Student: How can a helical binder cover a hydrophobic patch bordered by glutamates, whose charges are costly to bury? The target is a response regulator from unclassified Roseateles.

Target: MDEGLSVHRPSVAQLEPGCVHSLEPQKTAISARRSLLGLRHHGRHCWPRLGVNMAKKILIVEDQEEIRELIRVTLEFDDYEIHEAANGTEGLAQAQRLRPDLMLLDVMMPGGLNGLEVCQKVKADAGLKRTKVVLLTARGQEADKQAGAKAGADEYLIKPFSPLELMKVISKVIR

Starting minibinder: MERFSYEDYRELRPIARIVARLFRRIAASGDASPEERIEALRTWDEFAYDYFAFLSERRRERR

Predicted structure:
């Protein structure tokens, strides 16, 4: 029984206030823009690289449209270049074309390639060695974690997860 | 404010897409202050987890 995990709904109270600060979801474009407008550290001289050209590319690979939309809305709270794929075959093709910084990759996808197979192919591709892979698994079982580790995954998220949990994992995996 | 239960989400599923679109517009807004964006994120966090849990339960019911 999962009663010991709290039958209460997960809430902001379960997320440490420091986690939000640590994640700093407004650190990307908003922080850079605010520094240019509100702070006079000799203006743009303190930011030789404008943040707009440093947006990380994230590819979401998830067959269920509603879950894919939830993830996209969450990511739009930060300054990411967001791409989507509805299956593993499309996800791999897009990964090879886009060379994303991060893939959020569902393990259980019907049809062609499942998420473990996609992850393995991404990690074996020399052109994608900078691509981080976070596997989205419906089960927290040891077998799923072991299979993901053999495929080379960088991190895991057990579904269902909250927006803040997702953002925390992303910040851990891509600095 | 009240949070919806899992049973409430089953009845509200058609509306959930509208809610997601509204939060998507807030998230992408260039006019929101940092404080407004944090508050929107916290509100989204509560709603999205419950809806995600509902969607996950329905997927398991297919088996």
């Amino acid at each position: 029984m999962d009663e010991g995990l709290s039958v209460h709904r997960p809430s902001v109270a379960q997320l440490e206030p420091g986690c939000v600060h640590s994640l700093e979801p407004q650190k990307t474009a908003i922080s850079a823009r605010r520094s240019l407008l509100g702070l006079r550290h000799h203006g743009r001289h303190c930011w030789p690289r404008l943040g707009v050209n440093m947006a990380k590319k994230i590819l979401i690979v998830e067959d269920q449209e509603e879950i894919r939309e939830l993830i996209r809305v969450t990511l739009e709270f930060d300054d990411y270049e967001i791409h989507e794929a509805a299956n593993g075959t499309e996800g791999l093709a897009q990964a090879q074309r886009l060379r994303p910084d991060l893939m959020l990759l569902d393990v259980m996808m019907p049809g062609g390639l499942n998420g473990l197979e996609v992850c393995q192919k991404v990690k074996a591709d020399a052109g994608l060695k900078r691509t981080k892979v976070v596997l989205l698994t419906a089960r927290g079982q040891e077998a799923d974690k072991q299979a993901g580790a053999k495929a080379g995954a960088d991190e895991y998220l057990i579904k269902p997860f909250s927006p803040l949990e997702l953002m925390k994992v992303i910040s851990k995996v891509i600095r | 404010m009240e949070r919806f239960s899992y049973e409430d989400y089953r009845e509200l599923r058609p509306i959930a897409r509208i809610v997601a679109r509204l939060f998507r517009r807030i998230a992408a807004s260039g006019d929101a202050s940092p404080e407004e964006r944090i508050e929107a994120l916290r509100t989204w966090d509560e709603f999205a987890y419950d809806y995600f849990a509902f969607l996950s339960e329905r997927r398991r019911e297919r088996r």

Tutor: It has to balance nonpolar contact against charge. All structures and outcomes here are predictions, with no measured affinities behind them. Substitutions are in the binder, and their contact partners belong to the target. Each candidate is compared with the parent, the best design so far.

Student: What about P34→E, where the second helix makes no steady contact?

Tutor: Predicted binding is about the same. The glutamate reaches target R33 without evident benefit, so the parent stays.

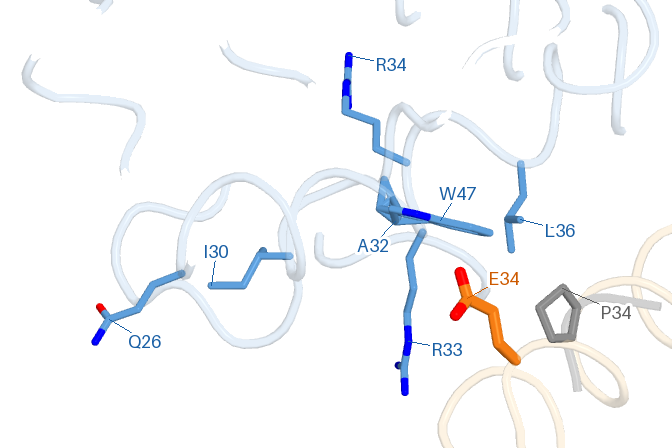
P34→E near target R33 and R34, with old side chains gray, new ones orange and target residues blue. Throughout, dashed lines are the polar contacts of just the one model drawn; only those that persist from model to model count as bonds in the text.

Student: And R13→Q, R37→Q and Y49→R? R13 forms a salt bridge with E66, R37 hydrogen-bonds to F77's backbone, and Y49 covers P160, F161 and S162.

Tutor: Binding is less likely, by the model, and no reliable pose emerges. Losing the salt bridge or the aromatic cover could be responsible.

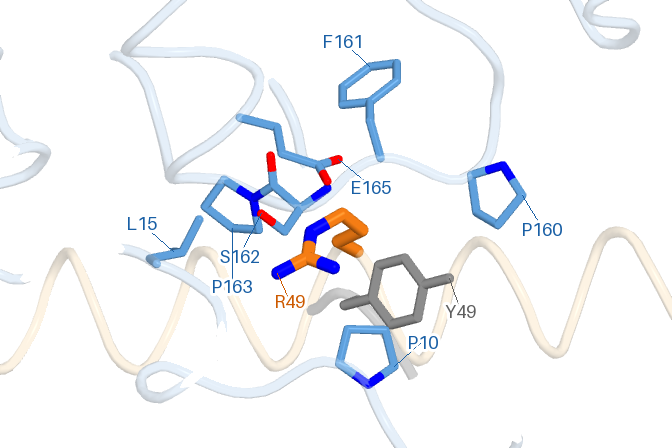
Y49→R, overlaid on the parent's pose, near target P160, F161 and S162.

Student: What does L55→I do? The leucine lies against E66 and I67.

Tutor: The modelled interface improves, making this the parent. Isoleucine keeps those partners while the pose shifts: binder R24 gains a salt bridge to E69, and binder R59 a hydrogen bond to Q64. Branching nearer the backbone may seat the helix better.

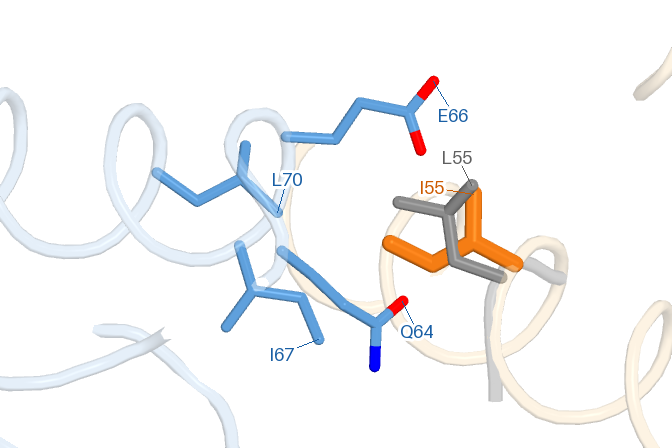
L55→I beside target E66 and I67.

Student: Take R37→L, Y49→R and F52→Y. R37 holds F77's backbone, Y49 covers P160 through S162, and F52 touches I67, L70 and K159 through F161.

Tutor: The modelled interface deteriorates sharply, with no trustworthy pose. Y49→R recurs, casting suspicion on charge there, but it is never tested alone.

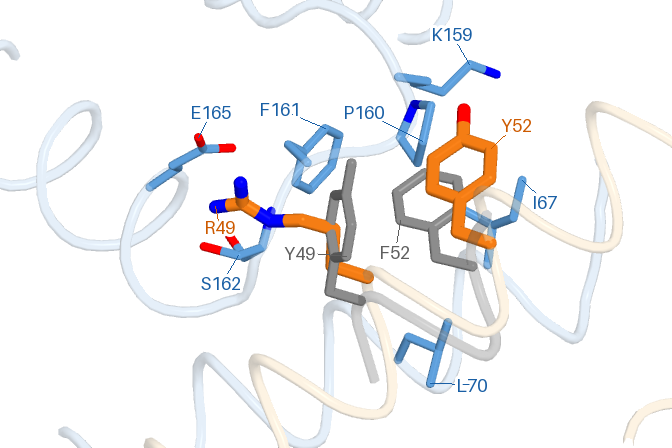
F52→Y and Y49→R, overlaid on the parent's pose, near target L70, P160 and F161.

Student: How about A27→R, A40→M and D45→H? A27 touches E76 and F77, A40 touches F77, and D45 hydrogen-bonds to S162 and L164's backbone.

Tutor: They are predicted to diminish binding greatly, leaving the pose uncertain. Larger side chains may crowd F77 or disrupt those hydrogen bonds.

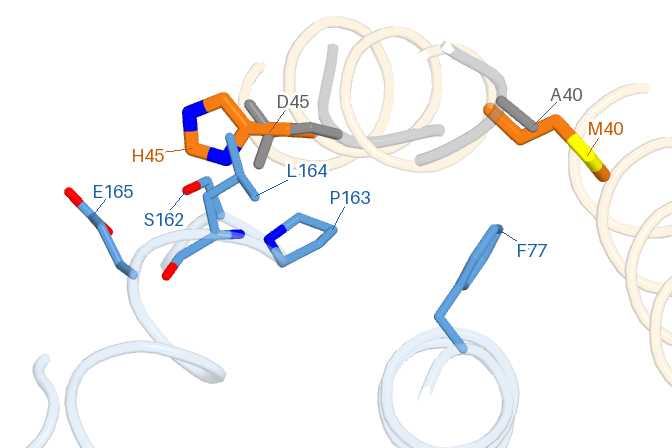
D45→H and A40→M, overlaid on the parent's pose, near target F77, S162 and L164.

Student: And R17→F, A27→L and D45→N? R17 pairs with E65, A27 meets E76 and F77, and D45 bonds to S162 and L164.

Tutor: This candidate is more likely to bind, by the model, and becomes the parent. F17 lies along E65, E66 and E69, L27 keeps alanine's partners, and N45 preserves both hydrogen bonds. Added nonpolar surface or a less buried charge could help, though their effects are inseparable here.

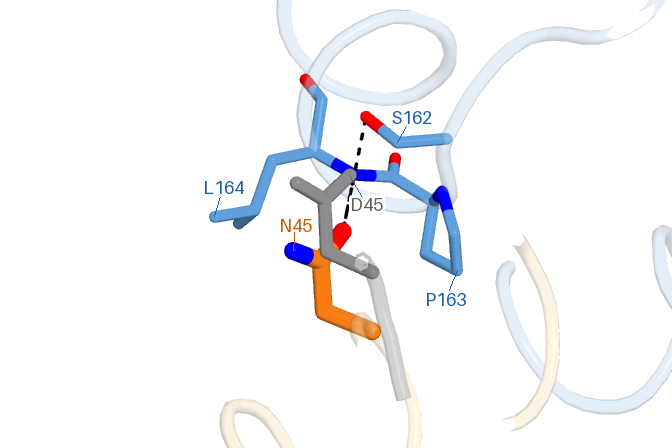
D45→N beside target S162, P163 and L164.

Student: What of A16→F, A28→E and P34→E, all at positions without steady contacts?

Tutor: Together they are predicted to boost binding greatly, and all are carried forward. F16 rests against E66, E69 and L70, binder E34 touches target R34, and E28 sits near the like-charged E76. F16's added cover is a plausible reason, since even glutamates offer methylene groups for packing, but no candidate isolates it.

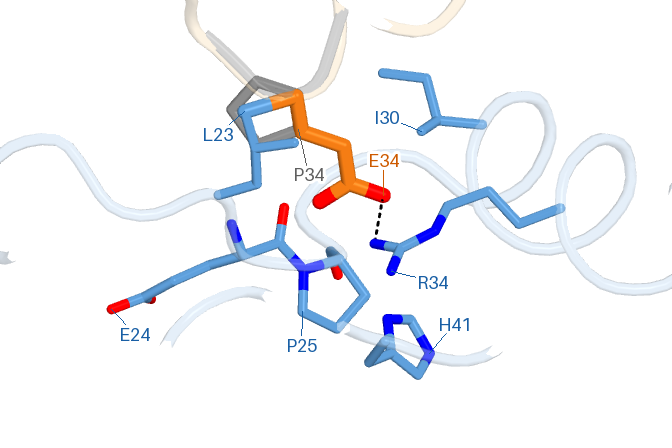
P34→E near target I30 and R34, with the old binder overlaid on the new pose.

Student: Consider Y9→H, F52→H and A53→E. Y9 hydrogen-bonds to E66, F52 sits between I67, L70 and the loop around P160, and A53 grazes P160.

Tutor: The modelled interface is comparable, so the parent stands. H9 retains the hydrogen bond, E53 contacts P160, and H52 keeps its neighbors while bonding to F161's backbone. The histidines seem to preserve the rings' roles.

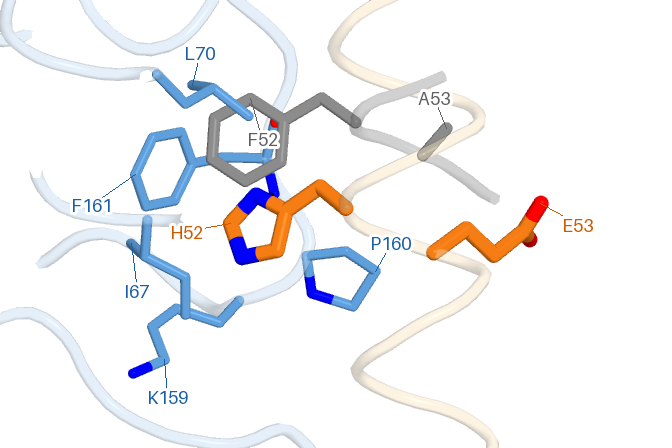
F52→H and A53→E near target L70, P160 and F161.

Student: And R42→Q, F52→L and R60→K? R42 has no steady partner, F52 occupies that same hollow, and R60 is near the like-charged R139.

Tutor: Expected binding hardly moves. Q42 and K60 make no lasting contact, and L52 keeps phenylalanine's partners except K159. An aromatic ring appears optional there.

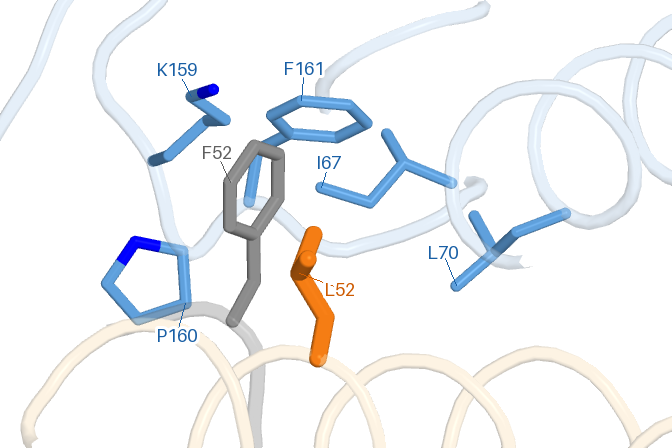
F52→L among target I67, L70, K159 and F161.

Student: What happens with R37→I, at the hydrogen bond to F77's backbone?

Tutor: Binding is about as likely, by the model. Isoleucine leans against F77 instead, so nonpolar contact may compensate for the lost bond.

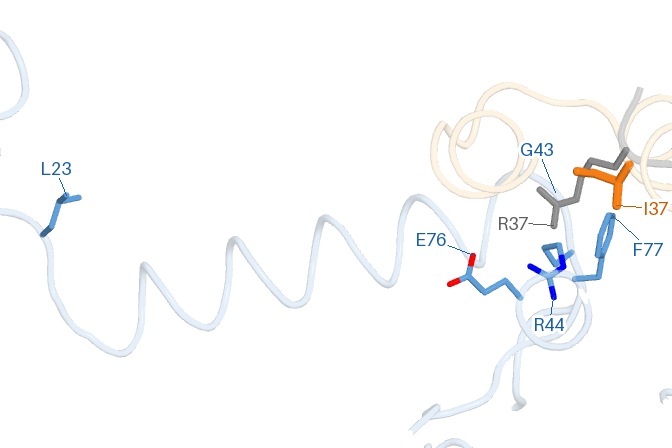
R37→I near target E76 and F77.

Student: How do F23→L, E35→M and F52→R fare? F23 brushes V73 and F77, E35 has no steady partner, and F52 lies against I67 and L70.

Tutor: This candidate is far less likely to bind, by the model, and has no dependable pose. I suspect arginine's charge, in a largely nonpolar hollow beside K159, though the other substitutions may contribute.

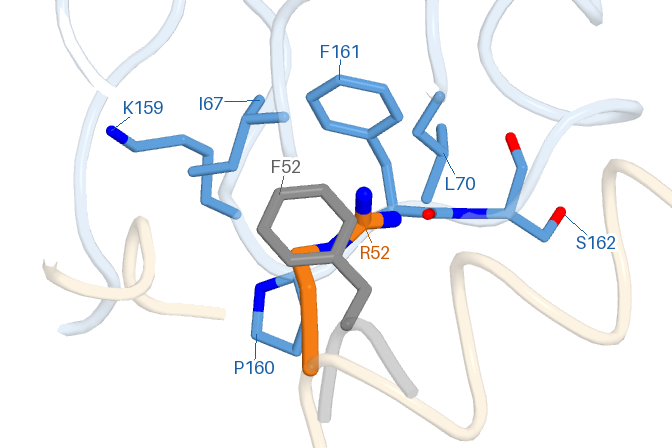
F52→R, overlaid on the parent's pose, near target I67, L70 and K159.

Student: What about E35→Y, A53→L and R59→H? E35 lacks a partner, while A53 just reaches P160 and R59 just reaches K159.

Tutor: The modelled interface holds level. Y35 finds no steady partner, L53 contacts P160, and H59 hydrogen-bonds to Q64. These peripheral contacts apparently add little overall.

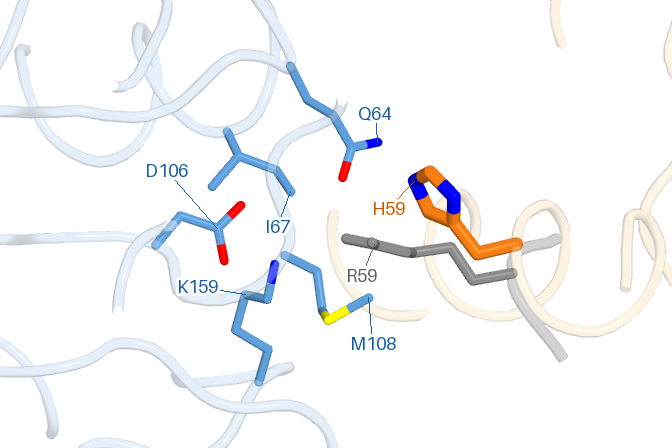
R59→H near target Q64 and K159.

Student: And F52→H alone, between I67, L70 and the loop?

Tutor: Predicted binding is essentially unchanged. Histidine again keeps those contacts and bonds to F161's backbone, perhaps offsetting the cost of burying a polar ring.

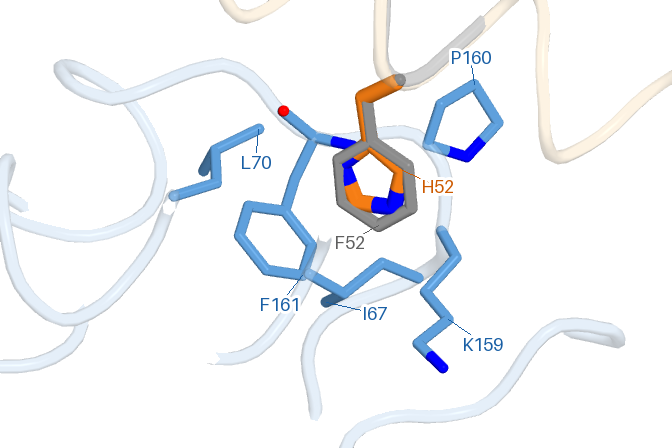
F52→H near target L70 and F161, with the old binder overlaid on the new pose.

Student: What does R59→I do, where arginine only skims K159?

Tutor: It is predicted to diminish binding substantially. Isoleucine touches Q64, E66 and I67, but the pose shifts, and binder Y9 and R13 trade bonds to E66 and E65, respectively, for E69. Since histidine is tolerated, this edge may prefer polar side chains.

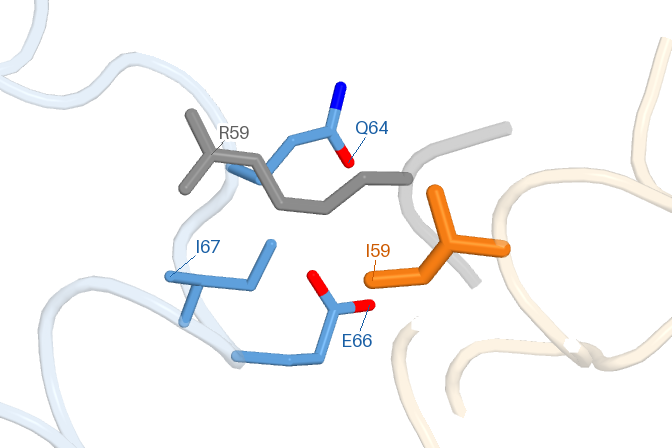
R59→I near target Q64, E66 and I67, with the old binder overlaid on the new pose.

Student: Take R24→I, S33→E and A40→N. R24 forms salt bridges with E69 and E76, S33 has no steady contact, and A40 touches F77.

Tutor: The modelled interface deteriorates severely, and the binder cannot be placed reliably. Isoleucine cannot form those salt bridges, and asparagine brings polarity to F77; either might explain it.

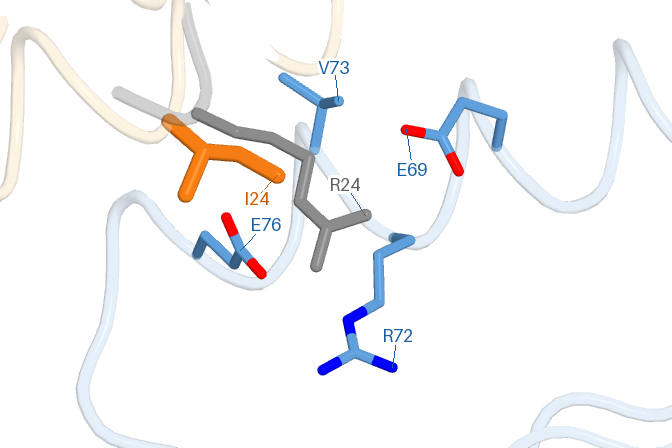
R24→I, overlaid on the parent's pose, near target E69, R72, V73 and E76.

Student: And W44→F? Tryptophan contacts L70, V73, F77 and P163, and hydrogen-bonds to T74.

Tutor: Binding becomes less likely, by the model. Phenylalanine retains only V73 and P163. The site probably needs both the indole's breadth and its NH donor.

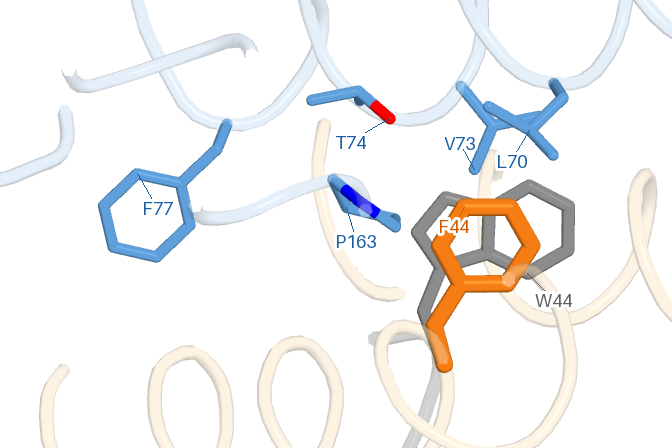
W44→F among target L70, V73, T74, F77 and P163.

Student: How about F17→R, F23→L and I38→R? F17 covers E65, E66 and E69, F23 brushes V73 and F77, and I38 has no steady partner.

Tutor: The modelled interface deteriorates. R17 forms salt bridges with E65 and E69, L23 contacts V73 and F77, and R38 remains unpartnered. Binder F16 and R24 lose E69, so the new pairing may come at their expense, though no substitution is isolated.

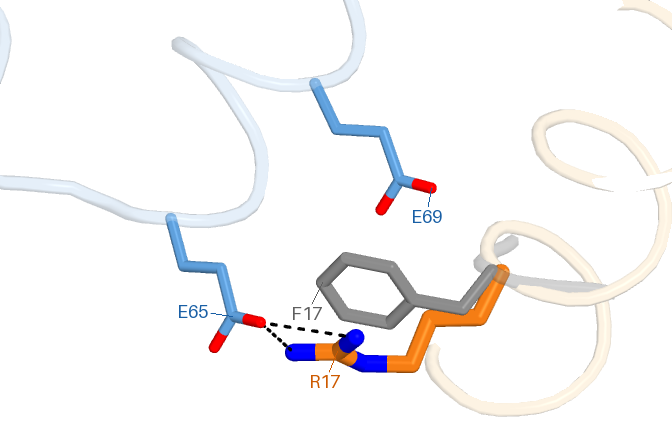
F17→R near target E65 and E69, with the old binder overlaid on the new pose.

Student: And A53→L alone, where alanine grazes P160?

Tutor: Predicted binding stays much the same. Leucine rests on P160, but probably buries too little to matter.

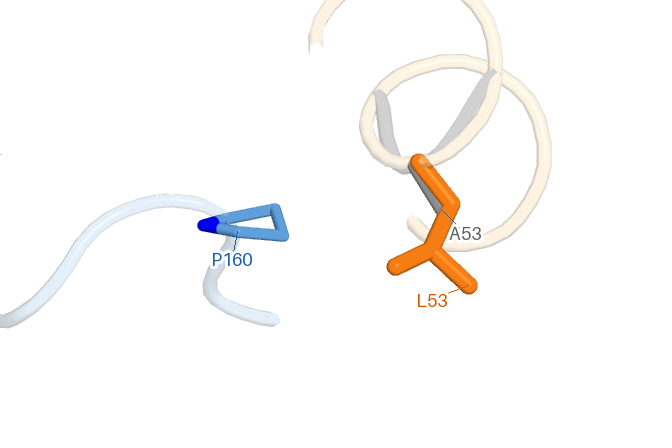
A53→L beside target P160, with the old binder overlaid on the new pose.

Student: Which design comes out best?

Tutor: The parent carrying A16→F, R17→F, A27→L, A28→E, P34→E, D45→N and L55→I. It is far more likely to bind than the start, by the model, and its interface is confidently predicted.

Final sequence: MERFSYEDYRELRPIFFIVARLFRRILESGDASEEERIEALRTWNEFAYDYFAFISERRRERR

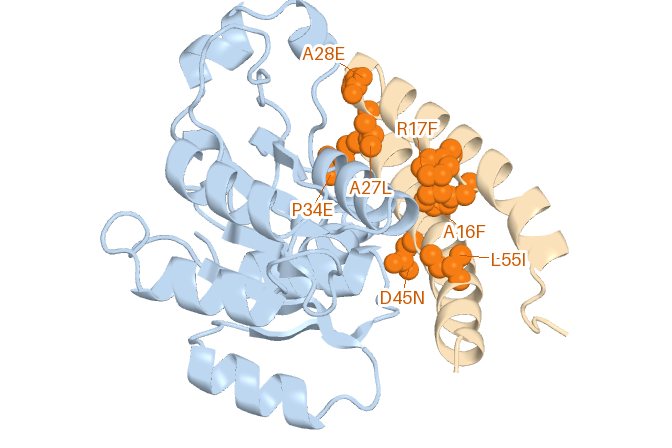
The final complex, with target pale blue, binder pale orange and substituted side chains as orange spheres.

Student: What does this target want from a binder?

Tutor: The predictions favor W44 over the hydrophobic patch, flanked by nonpolar L27, A40 and L41 around target F77, and I55 against target I67. Position 52 accepts phenylalanine, leucine or histidine. The best design also has Y49 on the loop and N45 bonding to target S162 and L164. Along the acidic border, it combines aromatic F16 and F17 with salt bridges from R13 and R24, though their individual contributions remain uncertain. Positions 37 and 53 are tolerant. The predictions argue against phenylalanine at 44 and isoleucine at 59 and, more tentatively, against arginine at 49 or 52, larger residues at 40, or removing R24.